# Minibinder variants against a phage KTSC domain

The target is the KTSC domain-containing protein from Microcystis phage Mic1.

Target sequence: MVFDIPLIEVQSSVILAVGYEQVSETLRVIFNSGSEYRYTGVPIQVYQNLCNAESIGQEFNCSIRKKYDCTTVQVLKVTTKA

Starting binder: GSYYEKTIKIYLIQKGGVIIFQAVDEEGKIIGTAQVKVENKEDYKKKFIELIKKLADKGYYVSSNGKIKSLEEVINESIKELDEFIEKLNQ

Structure prediction before any mutation:
């Protein structure tokens, strides 16, 4: 079984949910579009500031976007020969 | 031999000054990669096309419902997520 970082729903016009794991310093962000992004190297203080912000979307844009490496994924189907 | 439809993942990665597209099969094996520097990020569509072509050269043809898609179809279907990813790097 693969464990994933639990999500907490937030009040934001752009972000649906966030999650954080301290050991890996990984921030998981689900946007209202449904897209999931993972940001690495995010100190716990940055995560705590995000959660406590008056505007979570603005805090994300100011403090996290463009400052930490990130990853998202597309799933595709391919045809291949056996 | 027979043809099979499989699921793959394409990771869209920003790490430092580099954007990486990495195709991974169901076993976690990297089957293709392409890169573009963030300073040249406007070329991301070309680099994504390079990846799709590399997959085809290795016998992995992007498909749906058992039908192989053209390069144009692949790009048009991926463009919104690609644009979203690139936009998040700029802001």
């Amino acid at each position: 079984m693969v464990f994933d970082i639990p999500l907490i729903e937030v009040q934001s016009s752009v972000i649906l949910a966030v999650g954080y794991e301290q050991v890996s310093e990984t921030l998981r962000v689900i946007f209202n579009s449904g897209s999931e992004y993972r940001y690495t190297g995010v100190p716990i203080q940055v995560y705590q500031n995000l959660c406590n912000a008056e505007s979570i979307g603005q805090e994300f844009n100011c403090s996290i976007r463009k400052k930490y490496d990130c990853t998202t994924v597309q799933v595709l189907k391919v045809t291949t020969k056996a | 031999g027979s043809y099979y439809e499989k699921t793959i993942k394409i990771y869209l990665i920003q790490k430092g000054g580099v954007i990486i597209f990495q195709a991974v099969d169901e076993e976690g094996k990297i089957i293709g990669t392409a890169q573009v520097k963030v300073e040249n990020k406007e070329d991301y569509k070309k680099k994504f096309i390079e990846l799709i072509k590399k997959l085809a050269d290795k016998g992995y043809y992007v498909s749906s419902n058992g039908k192989i898609k053209s390069l144009e179809e692949v790009i048009n279907e991926s463009i919104k997520e690609l644009d979203e990813f690139i936009e998040k790097l700029n802001q």

All structures and binding outcomes here are computer predictions, not measurements.

## The first strand and its neighbours

The first variant combined binder mutations Y3M, Y11W, L12Q and E84S. Loop residue Y3 had touched target T79 and K81, strand residues Y11 and L12 lay against target V73 and T72 respectively, and helical E84 hydrogen-bonded to target S35. The variant's predicted grip was far looser than before. The strand contacts survived, but S84 found no steady partner. That lost bond or the polar Q12 may have contributed.

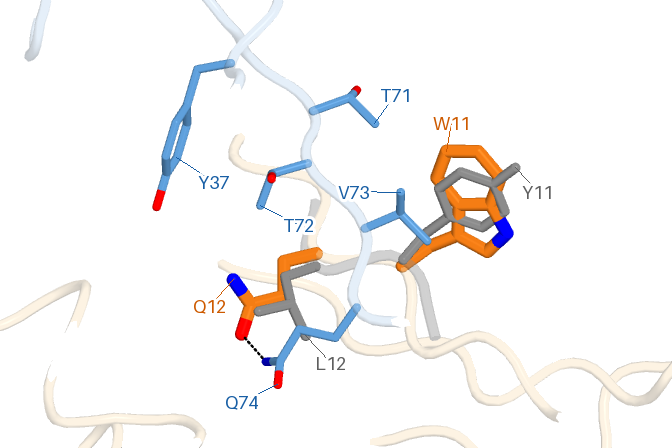
L12Q and Y11W near target T72 and V73, with old side chains gray, new ones orange and target residues blue. The close-ups each come from a single predicted structure, whose polar contacts are dashed; the text counts only contacts that most of the models share.

Next came Y4E, S63L and K88Q. Y4 had paired its backbone with target T80, S63 on the fourth strand hydrogen-bonded to target K77 and T79, and K88 on the second helix rested against target F31 and Y37. This form was predicted to grip more tightly and became the running best. L63 lay across target K77, V78 and T79, Q88 hydrogen-bonded to target R65, and E4 added a backbone bond to target T79. Extra nonpolar contact and one less positive charge near that arginine could both have helped.

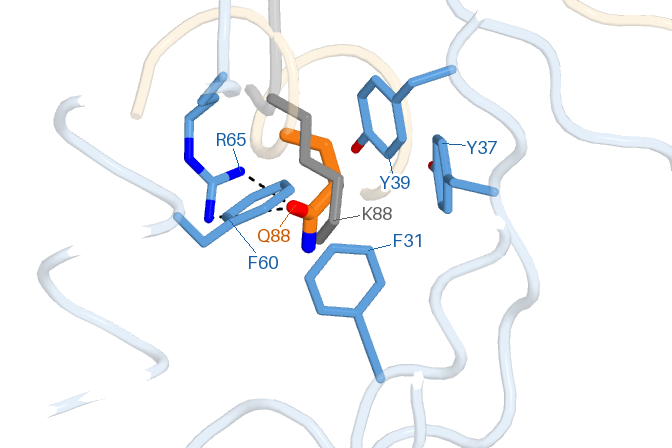
K88Q with target F31, Y37 and R65.

## The second helix and the paired strands

K15A, F85L and L89A were tried together. K15 had touched target D69, F85 sat against target Y37 and T72, and L89 only grazed target K66 and C70. Predicted affinity was severely compromised. A15 still reached target D69, but L85 made only glancing contact and A89 nothing steady, suggesting that the smaller side chains underfilled this patch.

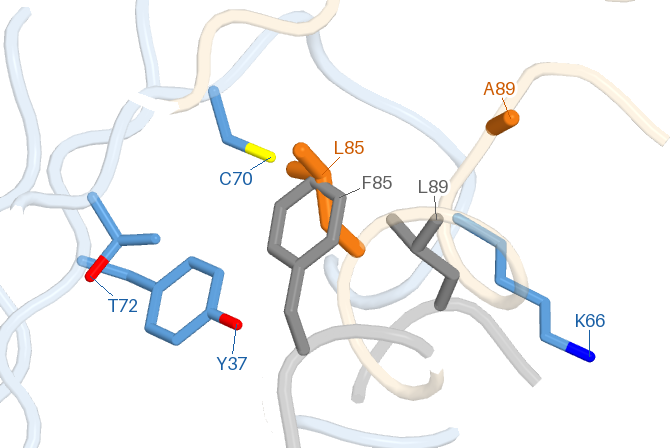
F85L and L89A near target Y37, K66, C70 and T72.

Y61L changed a fourth-strand residue that touched target T79 and paired with its backbone. Relative to the running best, it made a better predicted binder and was carried forward. L61 kept the backbone bond, while distant binder F85 gained contact with target C70. The local contacts did not explain the gain.

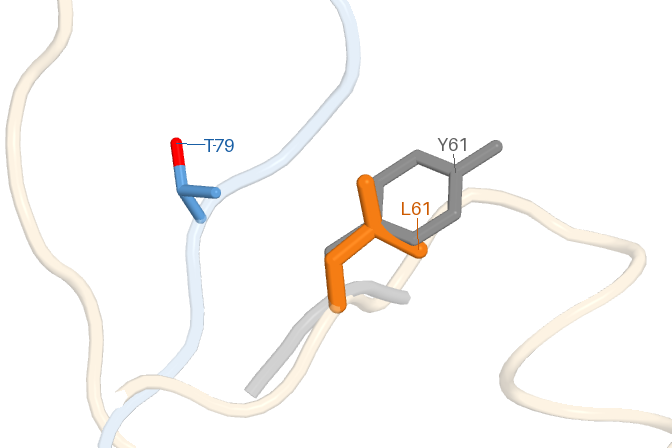
Y61L beside target T79.

Y3F, L12R and F85W followed. Y3 had touched target K81, L12 target T72, and F85 target C70 and T72. This set was flagged as probably far looser than the running best. R12 gained a hydrogen bond to target Q74, while W85 touched target Y37 and T72 but lost C70. The larger side chains may have fitted poorly around that threonine.

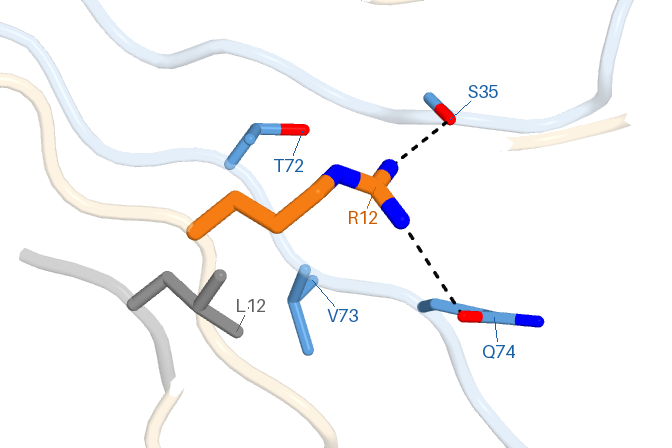
L12R near target T72 and Q74.

Another variant carried I8L, K69I, E81V and E87D. Strand residue I8 had touched target L76 and V78, and loop residue K69 had no steady partner. On the helix, E81 lay against target Q74 and E87 brushed target R65 and K66. The modelled grip was tighter than before, making this the running best. D87 formed salt bridges with both basic residues, L8 kept its packing against target V78, V81 stayed against target Q74, and I69 remained out of contact. Charge pairing was a plausible reason, though no variant isolated it.

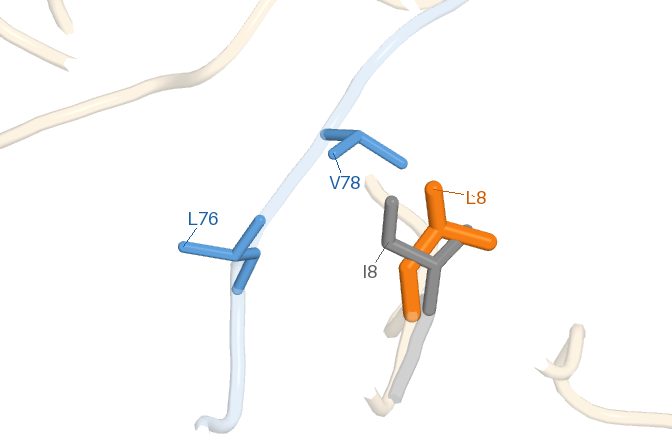
I8L beside target L76 and V78.

L8M altered the residue that paired with target L76's backbone and leaned on V78. This form was expected to grip less tightly. M8 kept both contacts, but binder Y60 lost touch with target V78. Perhaps a branched hydrophobic side chain held this corner together better than a flexible one.

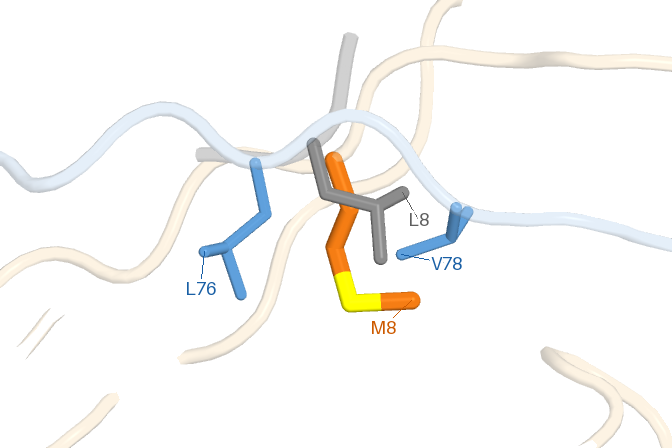
L8M beside target L76 and V78.

## Around target D69 and Q74

K9A, Q14E and F48Y came next. On the first strand, K9 had touched target V73 and Q14 target D69, while F48 on the first helix just reached target Q74. Computed affinity fell sharply. Y48 gained a hydrogen bond to target Q74, but A9 kept only faint contact and E14 placed a negative charge beside target D69. Repulsion probably contributed.

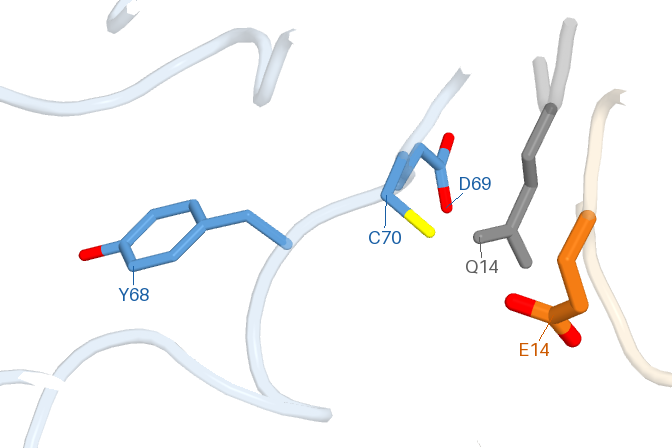
Q14E near target Y68, D69 and C70.

S78H replaced a second-helix serine that hydrogen-bonded to target Q74. It made a poorer predicted binder than the running best. H78 touched the glutamine without that bond, suggesting that a small hydroxyl group suited the spot.

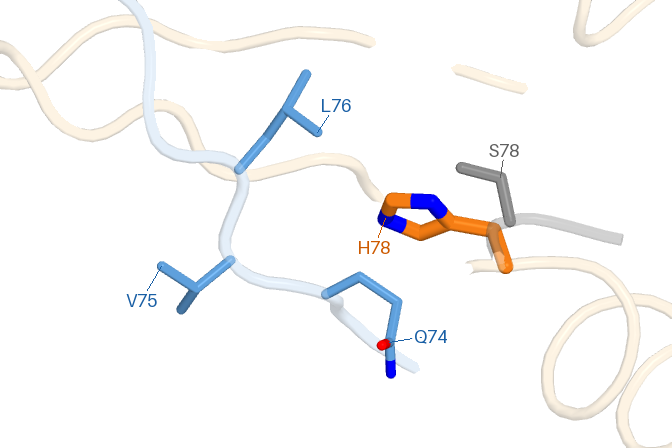
S78H near target Q74, V75 and L76.

## The binder's two ends

E84A, Q88Y and N90G were combined. E84 had hydrogen-bonded to target S35 and Y37, Q88 to target Y39 and K66, and loop residue N90 lay along target K66 to Y68. The trio was flagged as probably much looser. Y88 spread across target F31, Y37, Y39 and R65, but A84 and G90 hardly reached the target. The added aromatic contact apparently could not offset the lost polar bonds.

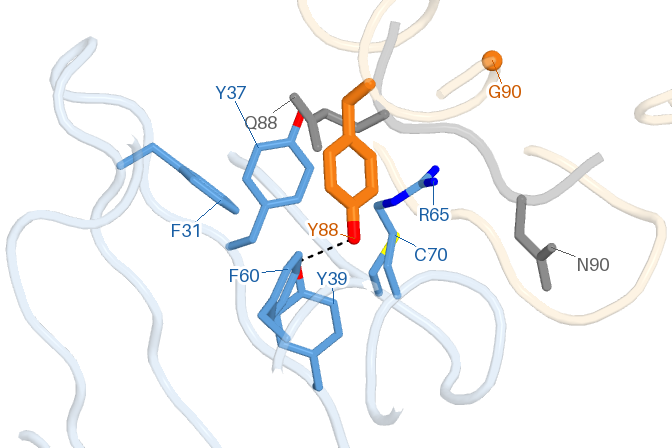
Q88Y and N90G near target F31, Y37, Y39 and R65, with the old binder laid onto the new pose.

E4G, L8Q, Q88M and L89G followed. E4 had made a backbone bond to target T79, L8 touched target V78, Q88 hydrogen-bonded to target Y39, and L89 skimmed target K66. The predicted grip was far looser than before. M88 reached target F31 and F60 but lost the Y39 bond, and binder L63 lost packing against target K77 and V78. The polar Q8 and two flexible glycines may also have unsettled the fit.

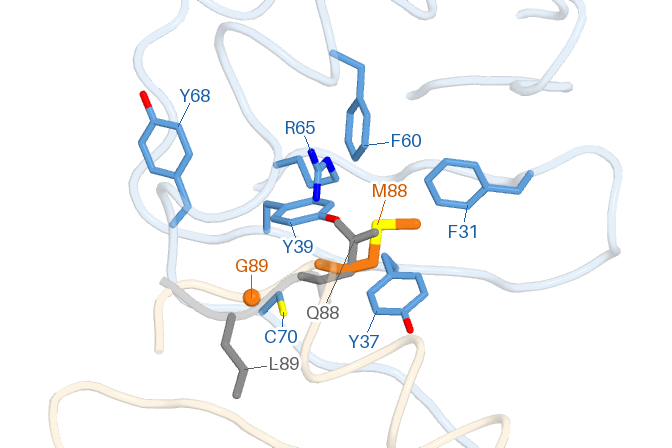
Q88M and L89G near target F31, Y39, F60 and Y68.

F85E changed only the helix residue that rested against target C70 and T72, with a backbone bond to Y37. This form was computed to grip far less tightly. E85 had no steady contact, and binder E84 lost its bond to target S35. The phenyl ring had likely anchored the helix in a way a charged group could not.

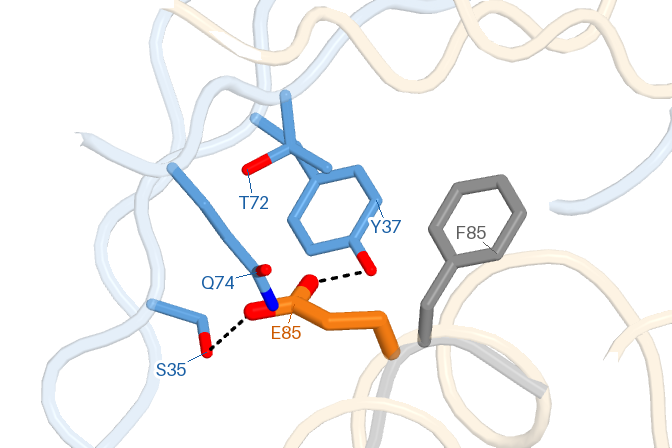
F85E near target S35, Y37 and T72, with the old binder laid onto the new pose.

Y3I swapped the loop tyrosine touching target T79. Predicted affinity was essentially unaltered, and the running best stayed. I3 made the same contact, so the ring seemed dispensable.

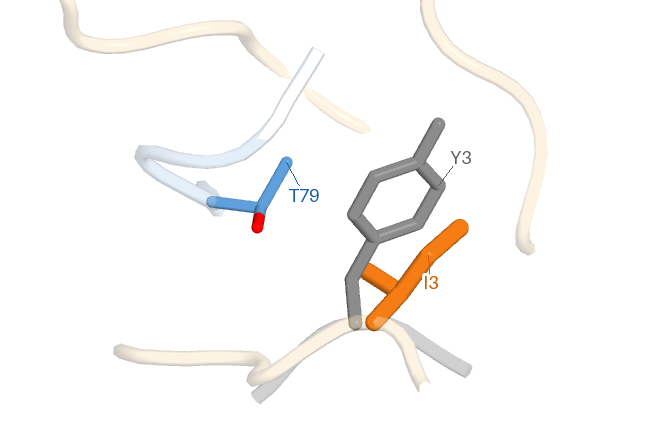
Y3I beside target T79.

## Side chains along the shared sheet

L12F enlarged the strand residue lying against target T72. Relative to the running best, it gave a poorer predicted binder. F12 also reached target Q74, but binder E84 lost its contacts with target Y37. The ring may have nudged the helix aside.

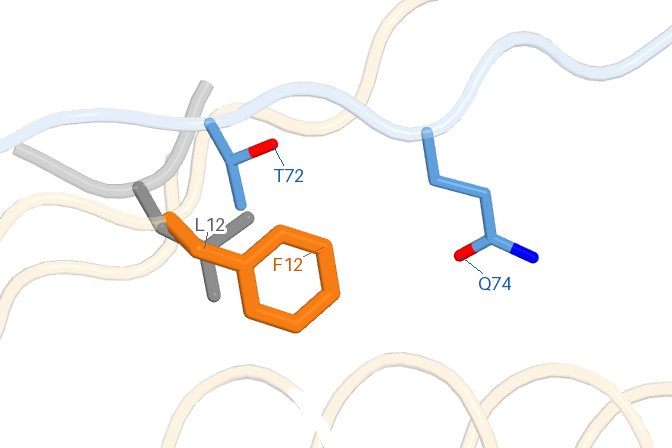
L12F beside target T72 and Q74.

K6E, V62F and S78A were tested together. K6 had paired with target V78's backbone, fourth-strand V62 touched target L76, and S78 hydrogen-bonded to target Q74. They were flagged as probably looser. E6 kept its pairing and F62 added contact with target V78, but A78 lost the hydrogen bond, as H78 had. That loss may have contributed again.

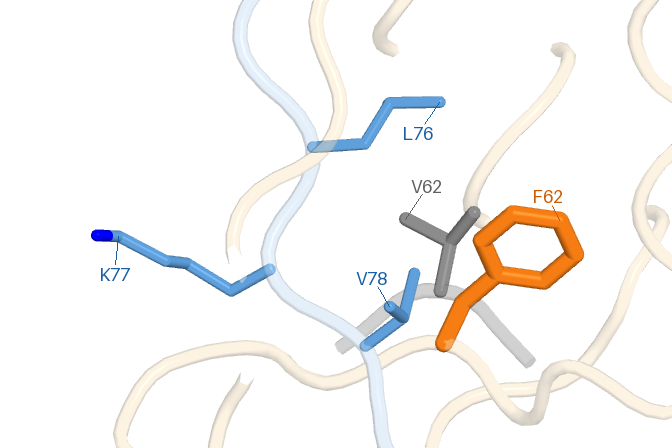
V62F near target L76, K77 and V78.

E4K, L8S, F48Y and F85Y changed residues that had contacted, in order, target T79, V78, Q74 (faintly), and C70 with T72. The predicted grip was far looser than before. No reliable bound arrangement emerged, so contacts could not explain the result.

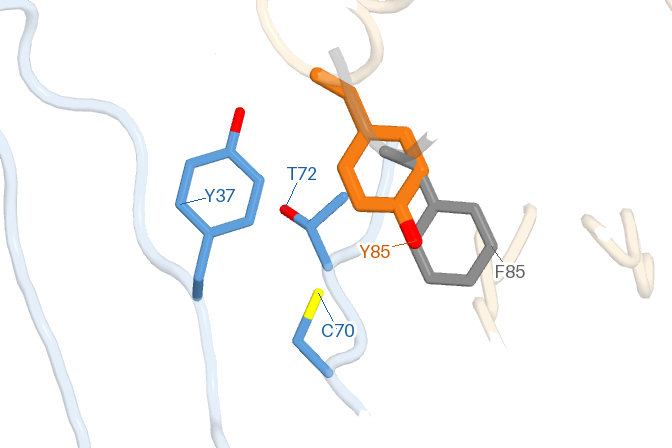
F85Y near target Y37, C70 and T72.

## What the predictions favor

The best design carried Y4E, I8L, Y61L, S63L, K69I, E81V, E87D and K88Q. Its modelled interface was confident, and its predicted binding was far better than at the start.

Final binder: GSYEEKTLKIYLIQKGGVIIFQAVDEEGKIIGTAQVKVENKEDYKKKFIELIKKLADKGYLVLSNGKIISLEEVINESIKVLDEFIDQLNQ

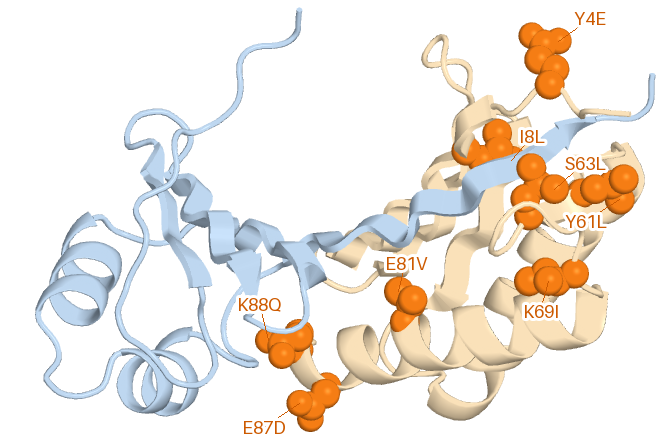
The final complex, with the target pale blue, the binder pale orange and changed side chains as orange spheres.

The predictions favored backbone pairing of the binder's first and fourth strands with target C70 to T79, supported by leucines at binder 8, 12, 61 and 63. On the second helix, they favored F85 against target C70 and T72, and a small hydrogen-bonding residue at 78 facing target Q74. Evidence from combined mutations also supported an acid at 87 beside target R65 and K66, and polar side chains at 84, 88 and 90.

The changes to avoid were charge at binder 85, extra bulk at 12 or 78, methionine at 8, and probably an acid at 14 beside target D69. Several variants added contacts yet lost predicted affinity, so fit appeared to matter more than reach.